Client: Which surface of the target does the binder cover?

Consultant: A mostly helical face of 7,8-dihydroneopterin aldolase from the PVC group, along with neighbouring loops. The binder is a nanobody. All structures and binding effects here are inferred by computation, not observed.

Client: Here is the target sequence: MESKMDRIFIVDLKVMSLIGVYPEERESPQPLLINVALSCDLHAAGQSDVLEDTIDYHQLERSIVALVEESQVELLEVLAEQIAVLGLADMRVKEVVVRIEKTGALDASRAAAVEVIREQR

And the starting nanobody, numbered sequentially along its chain: QVQLVETGGGLVQPGGSLRLSCTASGFTIEDETMTWYRQAPGKQRELVAVINSGNDSTNYTDSVRGRFTISRDNTKNMVYLQMNSLKPEDTAVYYCNVDGGYSWGQGTQVTVSS

The predicted pose of the binder on its target:
């Protein structure tokens, strides 16, 4: 895969989710900050001006919000894997990077975060 | 009113097959990304499969890849999940869903046991 492929970003998606293993975390949703990068060739859409030639990032954002808001998983890693499954559903996406920040999770740091990188099969 | 009704669940032996159906009303599935989720006893609801709007591209969680197939019939406004080579760990209530998270149906029980 080429390391300099075009990308589409979903930037700073803010969503509340039940996340974490501690009892208080299971009872109250916490804010998550999600960033998604999709590696895909944008040339065709840039020439045609046709939605079908690009990734529908609005639909993907809606799918991510739906997944995350109703999620009860405990680990950020699990949530990130599920978001990656959504991001790679379109075969034109060659790689997805999912970063999830759990703000306020650490005493001396702004956030705890995971980032997963998954390639298209 | 958006409504999703799952059918086709049942009791099946390991190695068996079932085809789940999801009937949608109140919206047109053609324009929406549709998903299947499942929830096993004592576990959290988890993503199983997704089918995108437009081009019908699909993806699956690793535990079902190669065994399950999601598909849709836009003329009937229905989504399907063909489940082959079923294992006891596939036992769960299965739900279909639409992006936008409007509502969950009642789900359909799949039980895989000898």
């Amino acid at each position: 895969m080429e390391s300099k492929m075009d990308r589409i970003f979903i930037v700073d998606l803010k969503v509340m989710s039940l996340i974490g293993v501690y009892p208080e975390e299971r009872e109250s949703p916490q804010p998550l900050l999600i960033n998604v990068a999709l590696s895909c060739d944008l040339h065709a859409a840039g020439q045609s001006d046709v939605l079908e030639d690009t990734i529908d990032y609005h639909q993907l954002e809606r799918s991510i919000v739906a997944l995350v808001e109703e999620s009860q998983v405990e680990l950020l890693e699990v949530l990130a894997e599920q978001i990656a499954v959504l991001g790679l559903a379109d075969m034109r996406v060659k790689e997805v990077v999912v970063r999830i920040e759990k703000t306020g999770a650490l005493d001396a740091s702004r956030a705890a975060a995971v980032e997963v990188i998954r390639e298209q099969r | 009113q958006v409504q999703l009704v799952e059918t086709g669940g049942g009791l099946v032996q390991p190695g068996g097959s079932l085809r789940l159906s999801c009937t949608a009303s109140g919206f047109t599935i053609e324009d929406e990304t549709m998903t299947w989720y499942r929830q096993a006893p004592g576990k959290q609801r988890e993503l199983v499969a997704v089918i995108n709007s437009g081009n019908d591209s699909t993806n699956y969680t690793d535990s079902v890849r190669g065994r399950f197939t999601i598909s849709r019939d836009n003329t009937k406004n229905m989504v399907y999940l063909q489940m082959n080579s079923l294992k006891p760990e596939d036992t769960a209530v299965y739900y279909c869903n639409v992006d936008g998270g409007y509502s969950w149906g009642q789900g359909t029980q799949v039980t895989v046991s000898s």

How do they fit together?

Consultant: The binder's CDR1 and CDR3 meet target Gln59, Arg62 and Ser63. CDR2 lies against the target's stretch from Val85 to Asp90, while framework residues add contacts with target Leu67, Glu70, Gln72 and Gln82. This design is the current lead, and each mutant is built from and compared with whichever design leads at the time.

Client: What do E30S, T33D and G101S do together in the binder?

Consultant: The mutant ranks far worse, with no reliable binding pose. In the current lead, Thr33 rests against target Gln59, Gly101 grazes target Ala66, and Glu30 has no lasting contact. The blame can't be divided among three simultaneous changes.

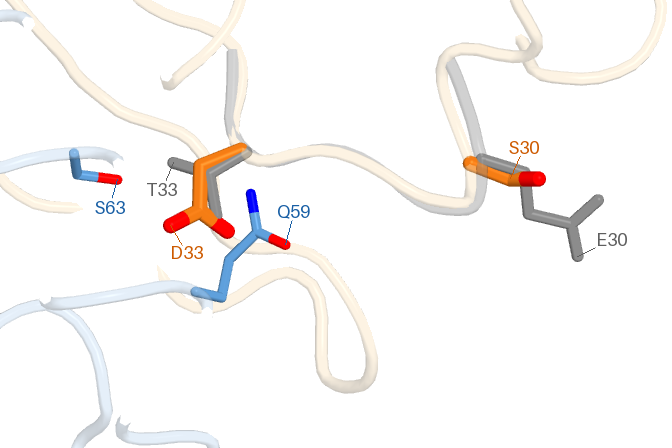
T33D and E30S overlaid on the earlier pose near target Gln59 and Ser63, with old side chains gray, new ones orange and target residues blue. The close-ups each come from a single predicted structure, whose polar contacts are dashed; the text goes by what most predictions agree on, which may be fewer bonds.

Client: What about G54Q, in CDR2?

Consultant: It ranks better and becomes the current lead. Gly54 makes no stable contact, whereas glutamine lies against target Asp56 and hydrogen-bonds to Arg92 and the backbone of Thr54 and Asp56. Its long, neutral amide can both donate and accept hydrogen bonds, which probably suits this mix of charges. Binder Val50 also gains contact with target Ala89.

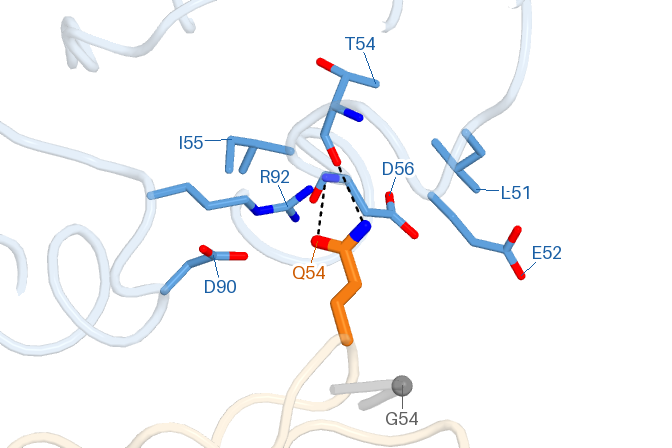
G54Q among target Thr54, Asp56, Asp90 and Arg92.

Client: And T33D on its own?

Consultant: That is predicted to bind far worse, and no dependable pose emerges. Thr33 hydrogen-bonds to target Gln59 in the current lead. A charge may be hard to accommodate in these surroundings, which include the binder's acidic Glu32 and Asp99.

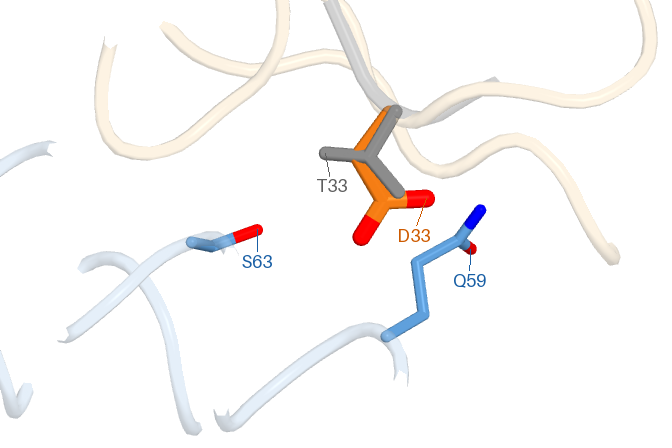
T33D overlaid on the earlier pose, with target Gln59 and Ser63.

Client: How does D99A, in CDR3, fare?

Consultant: It ranks higher, so we keep it. Asp99 touches and hydrogen-bonds to target Ser63; alanine instead sits against Arg62 and bonds to it through the backbone. Binder Thr33 gains a backbone hydrogen bond to target Gln59. A small, neutral residue may let the loop settle without the cost of stripping water from a carboxylate.

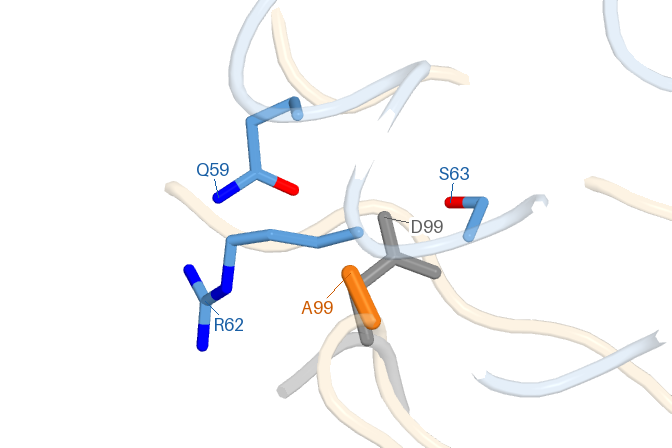
D99A beside target Gln59, Arg62 and Ser63.

Client: What happens with S53G?

Consultant: It ranks about the same, and the current lead stays. Serine rests on target Gln59, which glycine only brushes. Binder Ala99 loses its packing against target Arg62, while binder Asp62 gains a salt bridge to target Arg121. These shifts may offset each other.

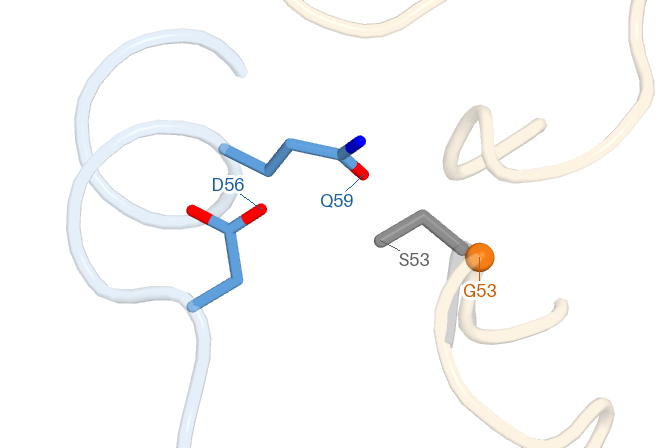
S53G near target Asp56 and Gln59.

Client: And D31G?

Consultant: The ranking is essentially unchanged, so Asp31 remains. Either residue makes only glancing contact with target Gln59, suggesting that the side chain contributes little. The Asp62 salt bridge to target Arg121 appears again, without evident benefit.

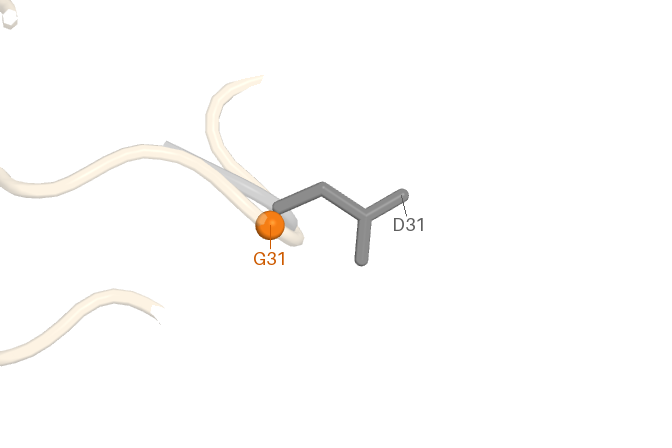
D31G, with no target residue close enough to draw.

Client: Suppose we combine T33D, N55V and D56G.

Consultant: This mutant ranks better, and all three changes carry forward. Asp33 keeps the backbone hydrogen bond to target Gln59 and adds packing against it. Valine gives up Asn55's hydrogen bond to target Asp90 but nestles against Asp90 and Arg92. Binder position 56 has no persistent contact either way. Binder Ser53 replaces packing on target Gln59 with a hydrogen bond, while Glu32 loses its bond to Gln59 and Ala99 its packing on target Arg62.

No single change can take the credit. Asp33 may be tolerated now because the binder has shed two other negative charges, Asp99 and Asp56.

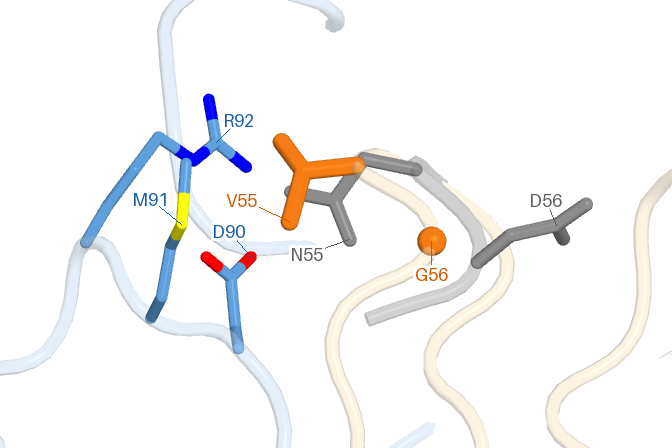
N55V and D56G near target Asp90, Met91 and Arg92.

Client: What does V50S do?

Consultant: It ranks far lower, and the binder has no trustworthy placement. Val50 sits on target Val85, Leu86 and Ala89, a hydrophobic patch. Serine is smaller and polar, so it would probably cover that patch poorly and leave a hydroxyl without a partner.

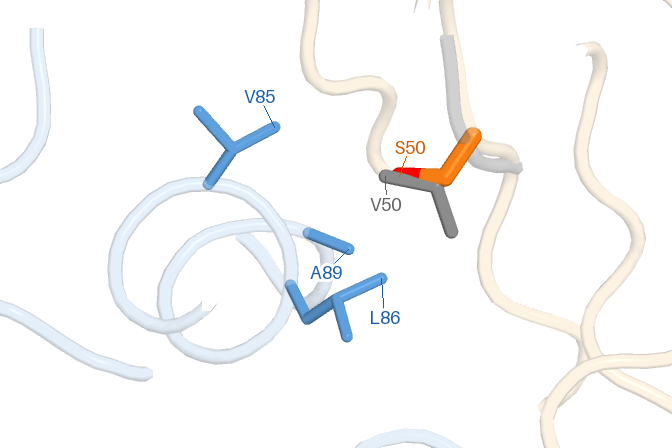
V50S overlaid on the earlier pose, facing target Val85, Leu86 and Ala89.

Client: How about G100L?

Consultant: Predicted to bind better, it becomes the current lead. Glycine skims target Arg62 and Ala66, and leucine only skims Arg62, so its own contacts don't explain the gain. Neighbouring Ala99 does regain its packing on target Arg62, perhaps because replacing glycine steadies the loop.

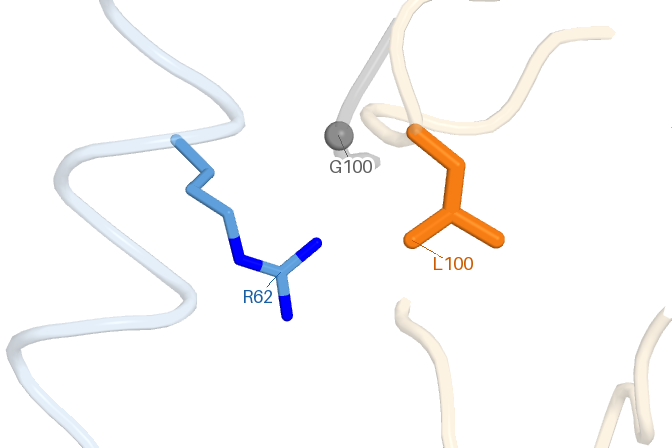
G100L beside target Arg62.

Client: And V55D?

Consultant: The mutant ranks far worse. Valine lies against target Asp90 and Arg92, whereas aspartate brings a negative charge close to Asp90, making repulsion the likely cause. Binder Ser57 also loses its hydrogen bond to the target's Met91 backbone, and Val50 its contact with target Val85. A new contact between binder Gln44 and target Val73 doesn't compensate.

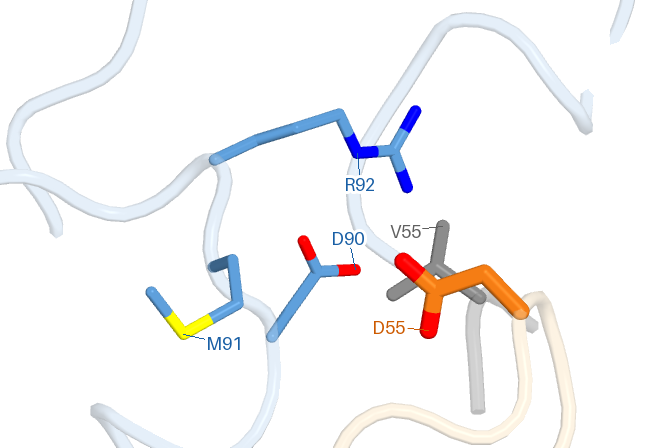
V55D with target Asp90, Met91 and Arg92.

Client: What comes of T35K, N52S and L100F together?

Consultant: They rank far lower, leaving the pose uncertain. In the current lead, Thr35 is at the edge of target Leu86, Asn52 rests on Ala89 and Asp90, and Leu100 lightly meets Arg62. Lysine could put a charge against the hydrophobic patch, serine could lose packing, and phenylalanine could crowd the helix, but none is isolated here.

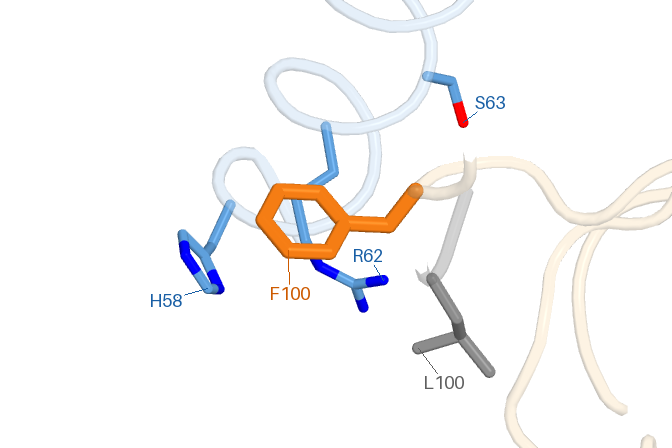
L100F overlaid on the earlier pose, near target His58, Arg62 and Ser63.

Client: Does N52Q make a difference?

Consultant: It ranks worse. Glutamine keeps asparagine's contacts with target Ala89 and Asp90 and adds a hydrogen bond to the Asp90 backbone. However, binder Val50 loses target Val85 and Ala89, and Gln54 loses its bond to target Thr54. The extra length may displace CDR2, costing more than the new bond provides.

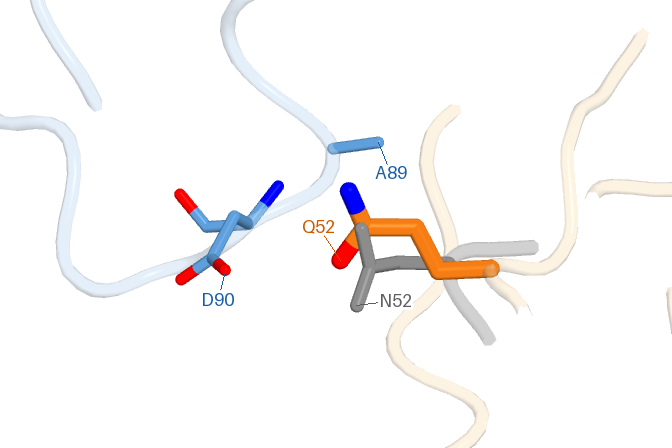
N52Q against target Ala89 and Asp90.

Client: What about A99V?

Consultant: It is predicted to bind worse. Valine touches both target Arg62 and Ser63 but lacks alanine's backbone hydrogen bond to Arg62, and binder Val50 slips off target Val85. Since alanine also outranks aspartate here, the position seems to favor a small side chain that lets the backbone approach.

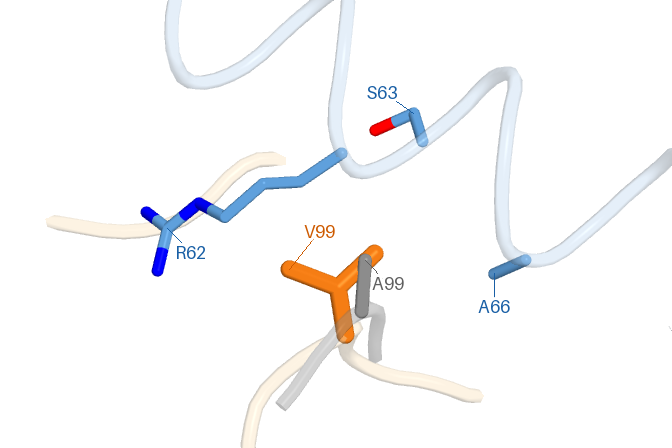
A99V beside target Arg62, Ser63 and Ala66.

Client: And Q54D?

Consultant: That ranks lower. Aspartate forms a salt bridge with target Arg92, but gives up glutamine's hydrogen bonds to the target backbone and sits near the like charges of target Asp56 and Asp90. Binder Asp31 also loses its backbone bond to target Gln59. One favorable charge pair apparently can't outweigh the acidic surroundings.

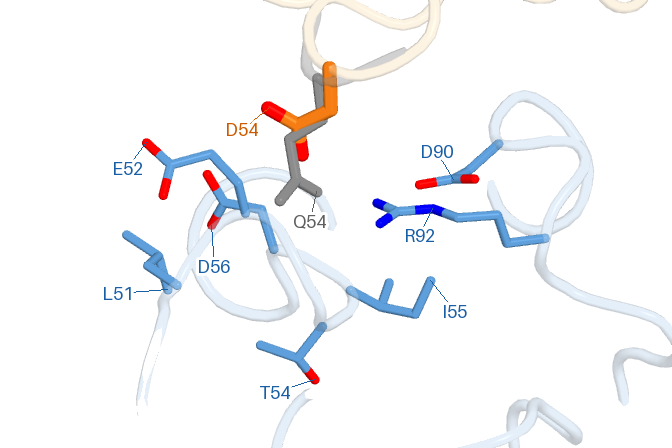
Q54D among target Thr54, Asp56, Asp90 and Arg92.

Client: How does D31M compare?

Consultant: It ranks about level with the current lead, which stays. Both residues hydrogen-bond to target Gln59 through their backbone, which would explain why the side chain matters little. Binder Gln54 loses its bond to target Arg92 at no clear cost.

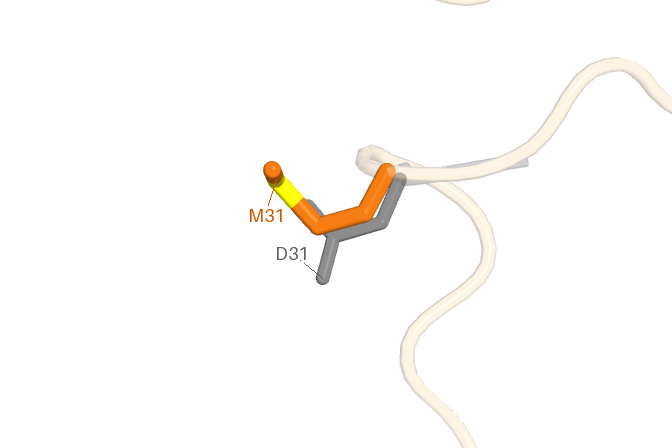
D31M, with no target residue near enough to be shown.

Client: What if we make E32Q, T35W and V50W?

Consultant: The mutant ranks far worse and finds no convincing pose. Glutamine can't form Glu32's salt bridge with target Arg62. Two tryptophans may also overfill the space around target Leu86, which Val50 already covers and Thr35 borders. Any of these could be responsible.

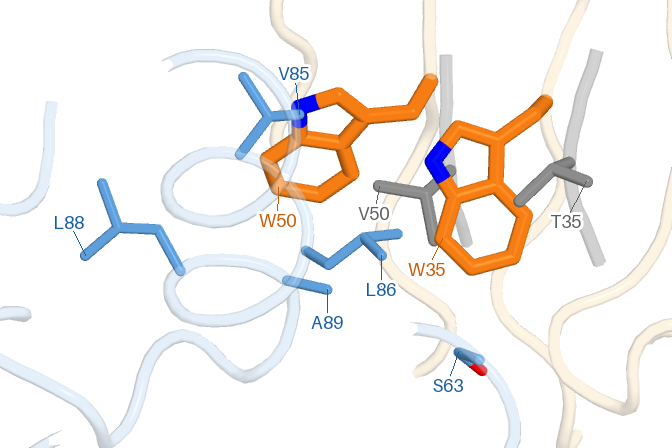
V50W and T35W near target Ser63, Val85, Leu86 and Ala89.

Client: And S57W with T58N and N59D?

Consultant: Predicted binding is far worse, again without a credible pose. Binder Ser57 hydrogen-bonds to the target backbone at Ala89 and Met91, and Thr58 just reaches Ala89. Binder Asn59 bonds to the target's Val85 backbone and rests on Val85, Leu88 and Ala89. Tryptophan may be too bulky, and aspartate can't donate a hydrogen bond as asparagine does, though their separate effects are unknown.

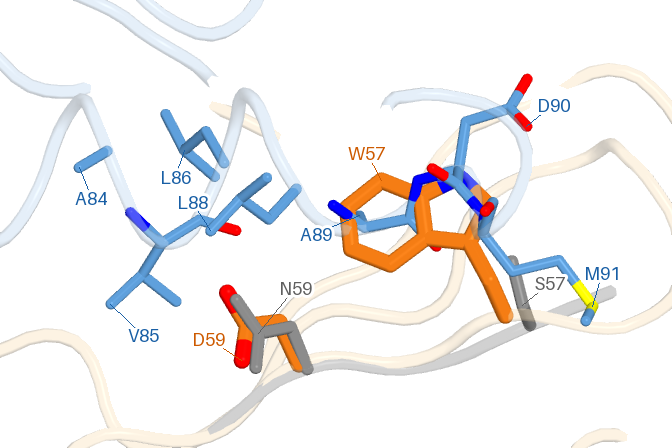
N59D and S57W overlaid on the earlier pose, along target Val85, Leu88, Ala89 and Met91.

Client: What does S57E do?

Consultant: It ranks far lower. Glutamate keeps serine's packing and backbone bond at target Met91, but loses the bond to Ala89 and brings its charge near Asp90. Binder Gln54 and Val55 lose their contacts with target Arg92, and Val50 leaves target Val85. Repulsion probably unsettles the loop.

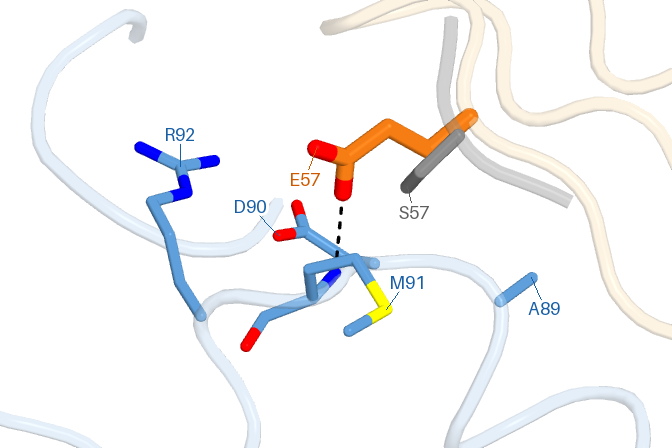
S57E beside target Ala89, Asp90, Met91 and Arg92.

Client: Which design comes out best overall?

Consultant: The one carrying T33D, G54Q, N55V, D56G, D99A and G100L. It ranks far better than the start, and its interface is predicted with confidence.

Its sequence is: QVQLVETGGGLVQPGGSLRLSCTASGFTIEDEDMTWYRQAPGKQRELVAVINSQVGSTNYTDSVRGRFTISRDNTKNMVYLQMNSLKPEDTAVYYCNVALGYSWGQGTQVTVSS

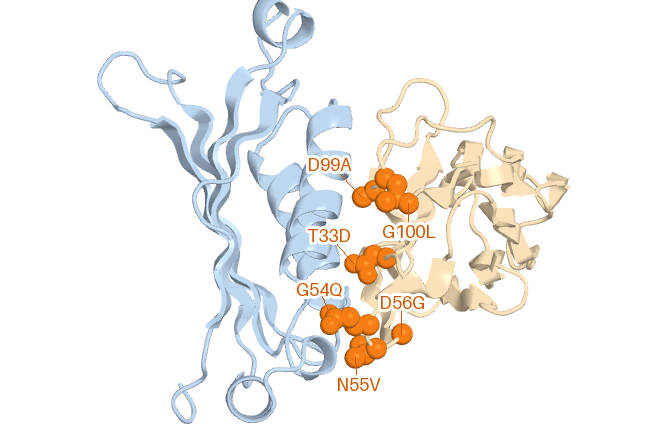
The final complex, with the target pale blue, the binder pale orange and side chains that differ from the start as orange spheres.

Client: So what does this target want from a binder?

Consultant: The predictions favor hydrophobic cover for target Val85, Leu86 and Ala89, supplied by binder Val50 and Leu47. Around that patch, they favor neutral CDR2 side chains: Asn52, Ser57 and Asn59 close to the target, Gln54 reaching its backbone, and Val55 against its Asp90 and Arg92.

At target Arg62, they favor a small residue at binder position 99, with leucine over glycine at 100. Binder Glu32 supplies a salt bridge there, and framework Tyr37, Gln44 and Trp104 extend the interface, though none of these four is changed alone. Binder position 31 is permissive, while aspartate at 33 depends on its context.

Above all, the predictions favor avoiding acidic side chains at binder positions 54, 55 and 57, near target Asp90. They also argue against a small polar residue at 50, and against extra bulk at 52 or 99, even when it adds a contact.